Interviewer: What is the target, and where does the binder sit?

Designer: The target is the PTS IIA-like nitrogen-regulatory protein PtsN from a Gammaproteobacteria bacterium. The site spans helices, strands and loops, with a leucine-rich surface beside a polar patch of arginines and histidines. A 64-residue minibinder meets it with two helices. All structures and binding effects here are computed, and would take experiments to confirm.

Interviewer: The target sequence is: MITSNLLAEDRIICNADVTSKKRALEVISELFCNNSNEVLPSHKIFEALINREKLGSTGLGKGIAIPHARISEIDEAVAALVKLKTPVDYDAIDSKPVDILFALLVPEHYTDEHLQVLAELAETLSSEDLCSQIRSESCATPLHQILLNWKTGKQDE

The starting binder is: MTRRERRRERRRREKARLRREIQILIEEYRNSNPSDRERRAELLEMIDQLIMRLLYLMIQVDDD

Co-folded model of the target and the binder:
Amino acid sequence: MITSNLLAEDRIICNADVTSKKRALEVISELFCNNSNEVLPSHKIFEALINREKLGSTGLGKGIAIPHARISEIDEAVAALVKLKTPVDYDAIDSKPVDILFALLVPEHYTDEHLQVLAELAETLSSEDLCSQIRSESCATPLHQILLNWKTGKQDE
Amino acid sequence: MTRRERRRERRRREKARLRREIQILIEEYRNSNPSDRERRAELLEMIDQLIMRLLYLMIQVDDD
């Protein structure tokens, strides 16, 4: 379940203009840094994300990546959503380019809750309906509301 | 049961198996010695690899 504590509106970019995986991860890192009250330098976030990618791409297929890393300077998980203007090569497991990056930073001391967040995020992003809404939306505010109101497994009732 | 239905059922069972394995490793991590950094790093890497496999299966849509 996506909450406003996990994903703040100012950590959403609907139309990022980048042409490479590296630049996409840099944009994500800057987004986390700008929202961290100086606690979290962007180069440190970027280094953590890149080091995780070296263990195997976080591109899950169907244009979706969940870049993630452990960060010692935070006490709670935080997320960012970046939708790319043009999909980029990401070495995703299905070899298709990625245009939706839902990034997650977690504290270095793992808990079951942080791992459950990753699983619930993927289940949420497995919805083709949700991904279509994400891809068609050009404004962060309505996109944020769509995500906050989304219920995994069932949409309404 | 059709071929598509068997594939869906197999994916469902594999996702359930992965969830159980992940939970076992999380419990092992929780019970591990915090000073044994090497073992804890190994557990975190194993957990992450299984989570990535689970997430991949969850993103896939049945398309026979």

What does R19K do in the binder's first helix?

Designer: Predicted binding is essentially unchanged. Neither arginine nor lysine keeps a lasting contact with the target. The parent sequence, meaning the best design so far, stays as it is.

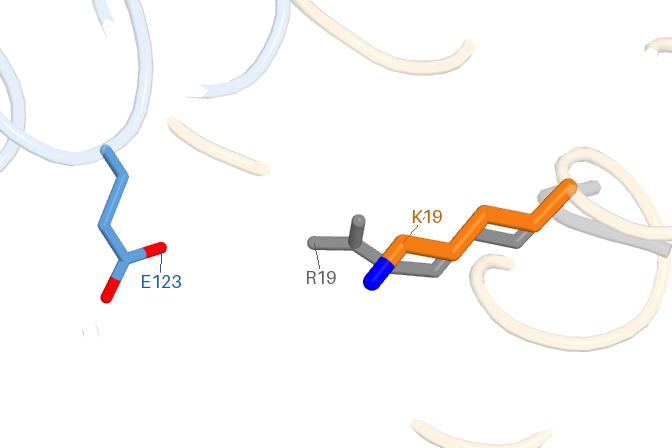
R19K is shown with target E123, with the old side chain gray, the new one orange and the target residue blue. Dashes in these pictures mark polar contacts in a single prediction; the text follows the consensus of the predictions, so the two can differ.

Interviewer: And Y56F, in the second helix?

Designer: The predicted effect is neutral, so Y56 stays. Both rings rest against target I93, suggesting that the tyrosine hydroxyl adds little. Binder I26 picks up a contact with target T111, without evident benefit.

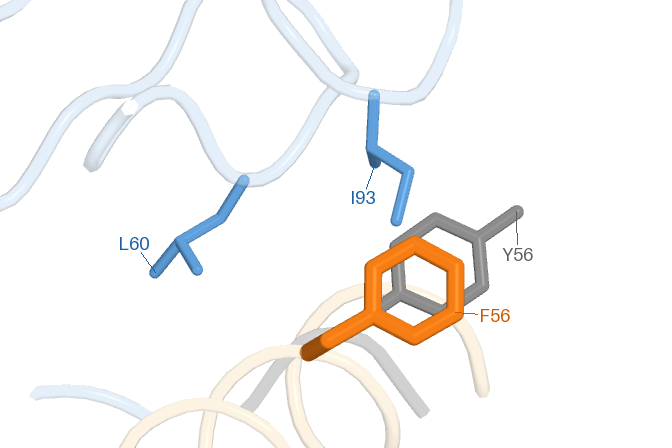
Y56F is shown with target L60 and I93.

Interviewer: What about reversing a charge on that helix with E45R?

Designer: That is predicted to boost binding, and it enters the parent sequence. The local contacts don't explain why: glutamate only grazes target L55, and arginine has no stable partner in this model. Elsewhere, binder D62 gains a salt bridge to target K62 but approaches the negative E128, while binder I26 and L44 lose contact with target L115 and Y110, respectively.

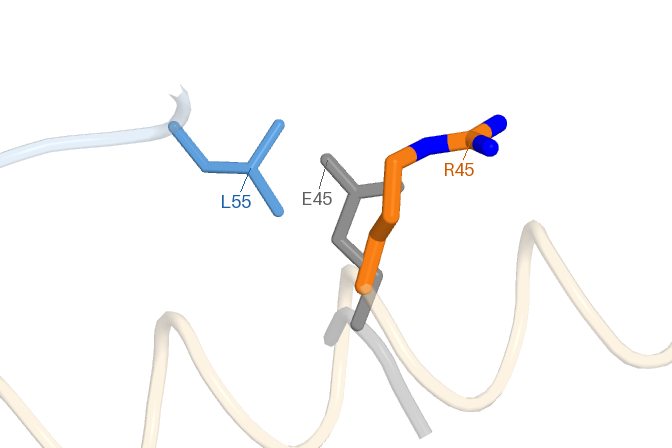
E45R is shown with target L55.

Interviewer: How does D48Q fare, one turn along?

Designer: The predicted effect is strongly negative, so D48 stays. The aspartate forms a salt bridge with target R52 and a hydrogen bond with H68, on a target strand. Glutamine manages only a hydrogen bond to R52. This patch probably favors a short, negatively charged side chain.

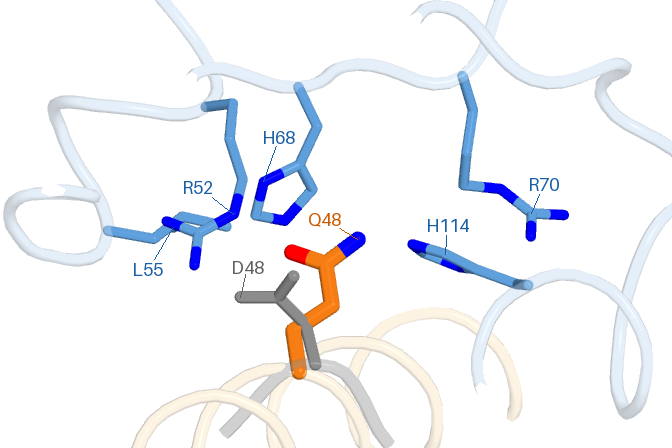
D48Q is shown with target R52, L55, H68, R70 and H114.

Interviewer: Back on the first helix, what does Q23Y do?

Designer: Its predicted effect is positive, and it is carried forward. Glutamine merely brushes target D112 and L115, whereas tyrosine settles against L115, plausibly covering that nonpolar side chain better. Hydrogen bonds also appear from binder R30 to target T111 and from binder D48 to target H114, although the binder's D62 salt bridge disappears.

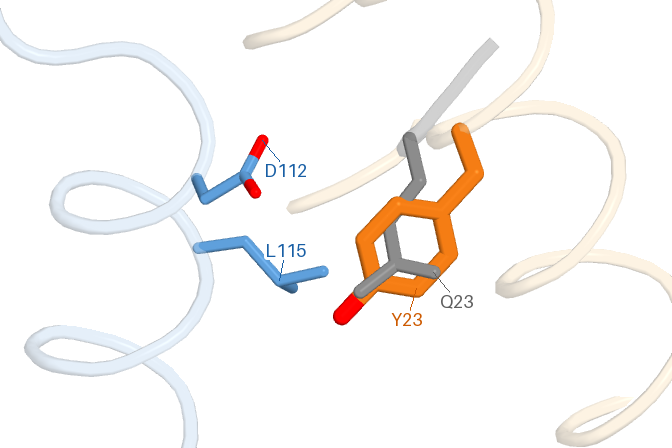
Q23Y is shown with target D112 and L115.

Interviewer: What happens with D48L?

Designer: It is predicted to diminish binding sharply and is set aside. Leucine is close to aspartate in size but cannot make its polar bonds to target R52, H68 and H114. That may explain the loss, but this candidate cannot be placed reliably on the target, so its contacts are unknown.

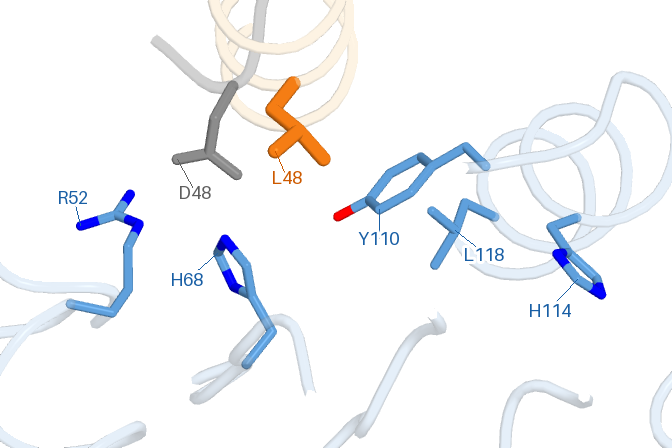
D48L is shown with target R52, H68, Y110, H114 and L118.

Interviewer: And the smaller D48A?

Designer: The predicted effect is again strongly negative, and the parent sequence stands. Alanine touches target R52 and L55 but offers no salt bridge or side-chain hydrogen bonds. Binder Y23 and I51 also lose packing. Since even a small residue fares badly, crowding alone is an unlikely explanation at this position.

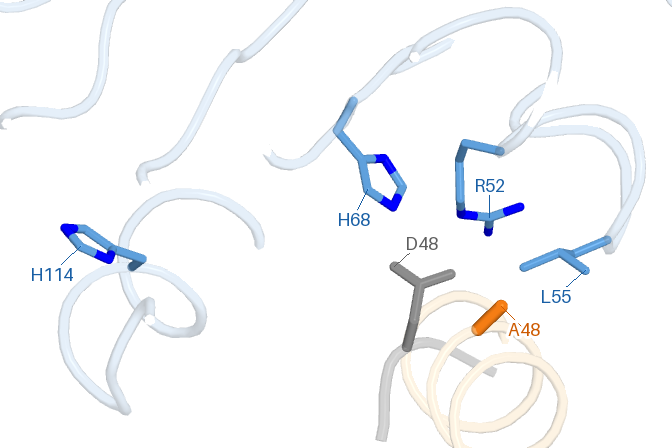
D48A is shown with target R52, L55, H68 and H114.

Interviewer: What about the opposite charge, D48R?

Designer: It is predicted to diminish binding greatly, so it is dropped. No dependable bound arrangement emerges. Arginine might repel target R52, but the simplest inference across these replacements is that they all lack aspartate's carboxylate.

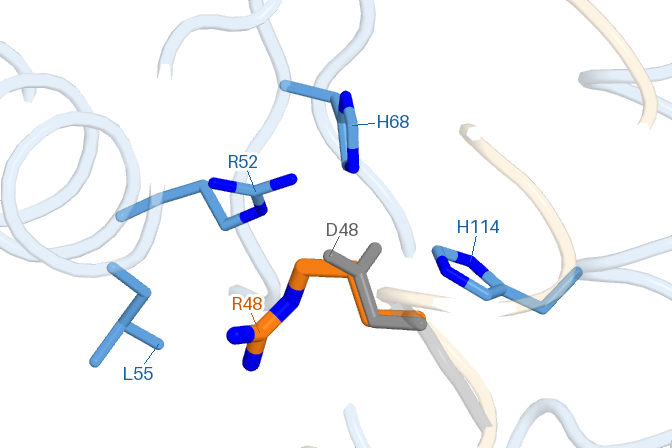
D48R is shown with target R52, L55, H68 and H114, with the candidate laid onto the parent sequence's pose.

Interviewer: How does I51L do in the second helix?

Designer: The predicted effect is negative, and I51 is retained. Isoleucine lies against H114, L115 and L118 on a target helix, while leucine reaches only L115 and L118. The hydrogen bonds from binder R30 to target T111 and binder D48 to target H114 also go. Moving the side chain's branch point may alter how the helices sit together.

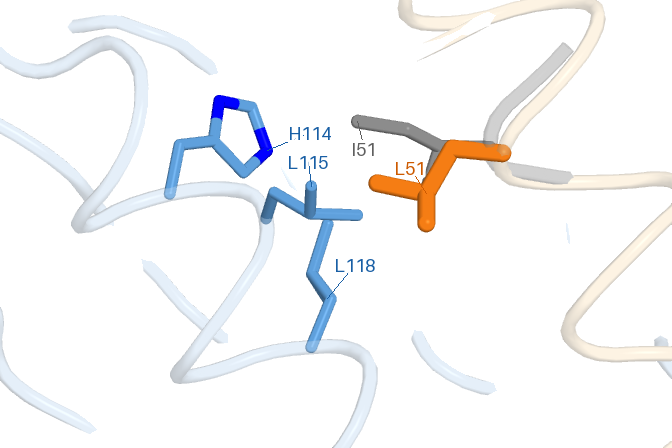
I51L is shown with target H114, L115 and L118.

Interviewer: What does Y56E do?

Designer: It leaves predicted binding about level and is not adopted. Glutamate keeps the contact with target I93 and adds one with L60, both in loops. With tyrosine, phenylalanine and glutamate faring alike, this position seems not to need a ring.

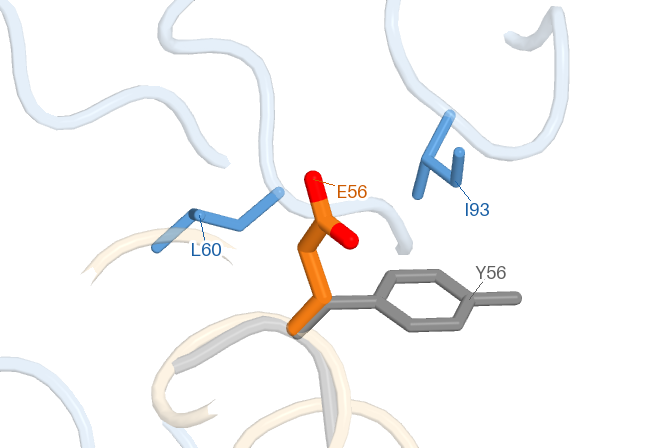
Y56E is shown with target L60 and I93.

Interviewer: And I59T, toward the end of that helix?

Designer: It is predicted to diminish binding severely, so I59 stays. Isoleucine nestles among target L60, K62, A122, L125 and S126. Threonine still touches L60 and makes hydrogen bonds involving the backbone at L60 and K62, but loses the helical residues. Binder M58 also parts from target A122. The polar bonds apparently cannot make up for the lost nonpolar packing.

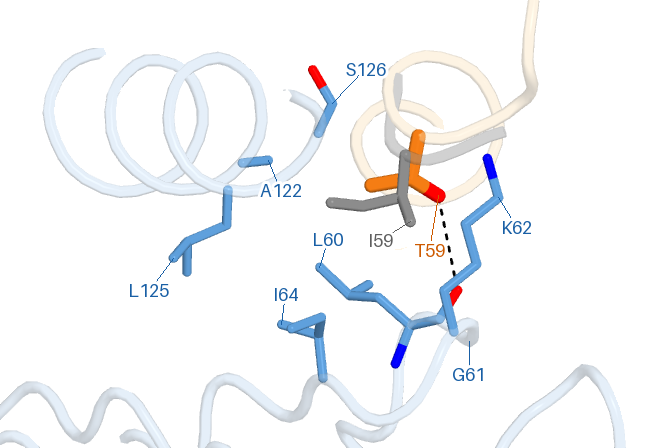
I59T is shown with target L60, G61, K62, I64, A122, L125 and S126.

Interviewer: What about L44W, earlier in the same helix?

Designer: This replacement is predicted to boost binding and joins the parent sequence. Leucine contacts target R70, while tryptophan spans both R70 and H114. Its broad ring plausibly suits the flat groups of arginine and histidine. Binder Y29 also gains a hydrogen bond to R70. The gain comes despite binder D48 and I51 losing target H114, and binder M52 losing target H68.

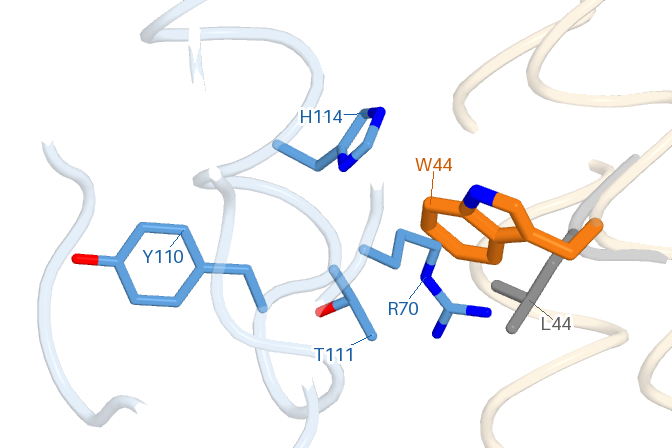
L44W is shown with target R70, Y110, T111 and H114.

Interviewer: How does D62G fare in the binder's tail?

Designer: Predicted binding hardly moves, so D62 remains. In the current parent sequence, the aspartate again pairs with target K62 while lying near E128. Glycine only skims target K62 and S126. Losing an attraction and a repulsion together may roughly cancel.

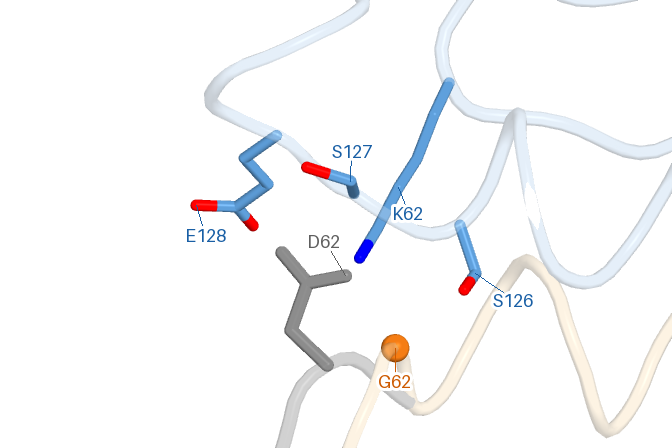
D62G is shown with target K62, S126, S127 and E128.

Interviewer: And I22L, in the first helix?

Designer: The predicted effect is negative, and I22 is kept. Both side chains lean on target L115, and binder I26 even gains a contact there. The contacts don't account for this result.

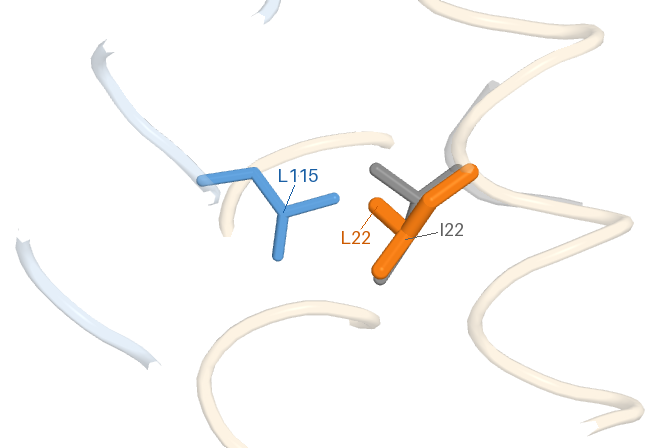
I22L is shown with target L115.

Interviewer: What happens with I51H?

Designer: It is predicted to diminish binding greatly and is not kept. Histidine still meets target L115 and L118, but binder I22 and Y23 lose L115, and I26 loses target T111. New contacts from binder W44 and M52 do not compensate. Taken with I51L, this suggests that both shape and nonpolar character matter here.

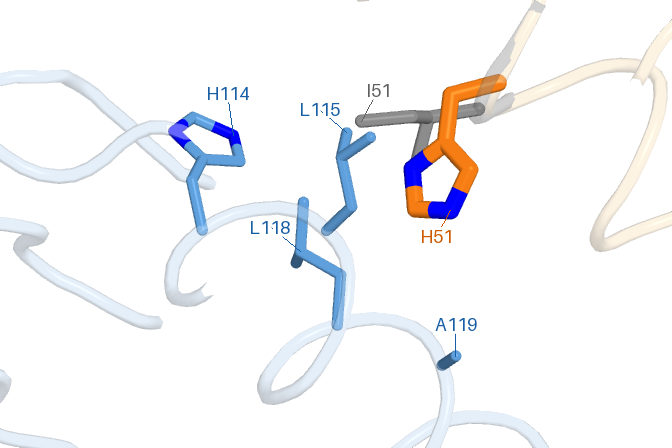
I51H is shown with target H114, L115, L118 and A119.

Interviewer: What does D62Y do?

Designer: The predicted effect is neutral, leaving the parent sequence unchanged. Tyrosine makes only glancing contact with target K62, giving up both the salt bridge and the like-charge encounter with E128. As with glycine, little seems to depend on this position.

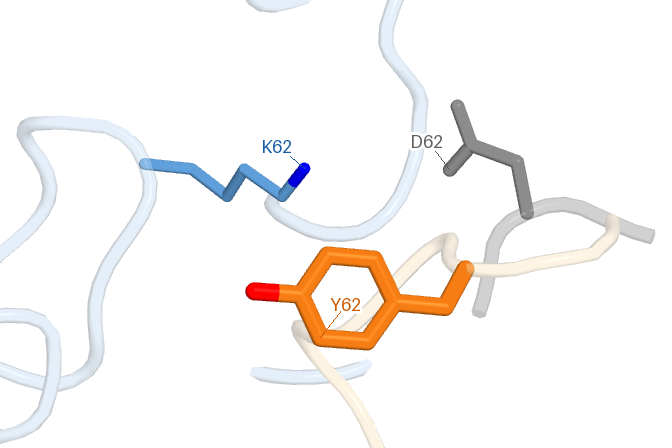
D62Y is shown with target K62, with the old binder laid onto the new pose.

Interviewer: Which design comes out best overall?

Designer: The one carrying Q23Y+L44W+E45R. Its predicted binding is far better than the starting binder's, and its interface is modelled with confidence.

Its sequence is: MTRRERRRERRRREKARLRREIYILIEEYRNSNPSDRERRAELWRMIDQLIMRLLYLMIQVDDD

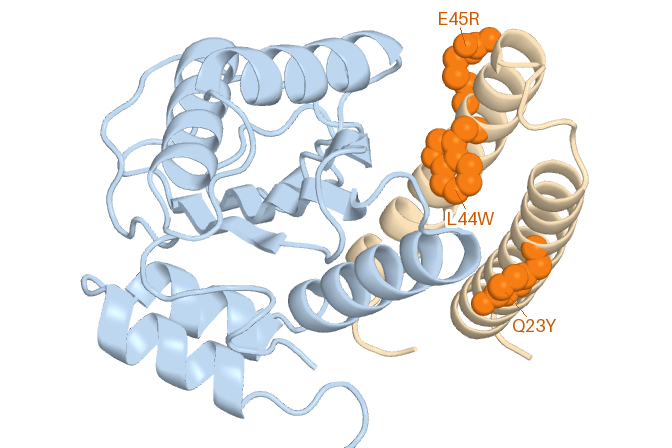
The whole final complex shows the target in pale blue and the binder in pale orange, with the Q23Y+L44W+E45R side chains as orange spheres.

Interviewer: So what does this target want from a binder?

Designer: The predictions favor a charged anchor beside closely fitted nonpolar packing. On the binder's second helix, that means aspartate at 48 for target R52 and H68, isoleucine at 51 for target L115 and L118, and isoleucine at 59 between target L60 and the helix bearing A122 and L125. Binder M52, L55 and M58 line the same surface, though no candidate tests them.

Around that core, the predictions favor tryptophan at 44 against target R70 and H114, and isoleucine at 22 with tyrosine at 23 against target L115. Arginine is preferred to glutamate at 45 and rests on target L55 in the final model, though the reason for its advantage is unclear. Binder positions 56 and 62 tolerate the replacements tried. The changes to avoid are removing the carboxylate at 48, putting polar side chains at 51 or 59, and treating leucine as interchangeable with isoleucine at 22 or 51.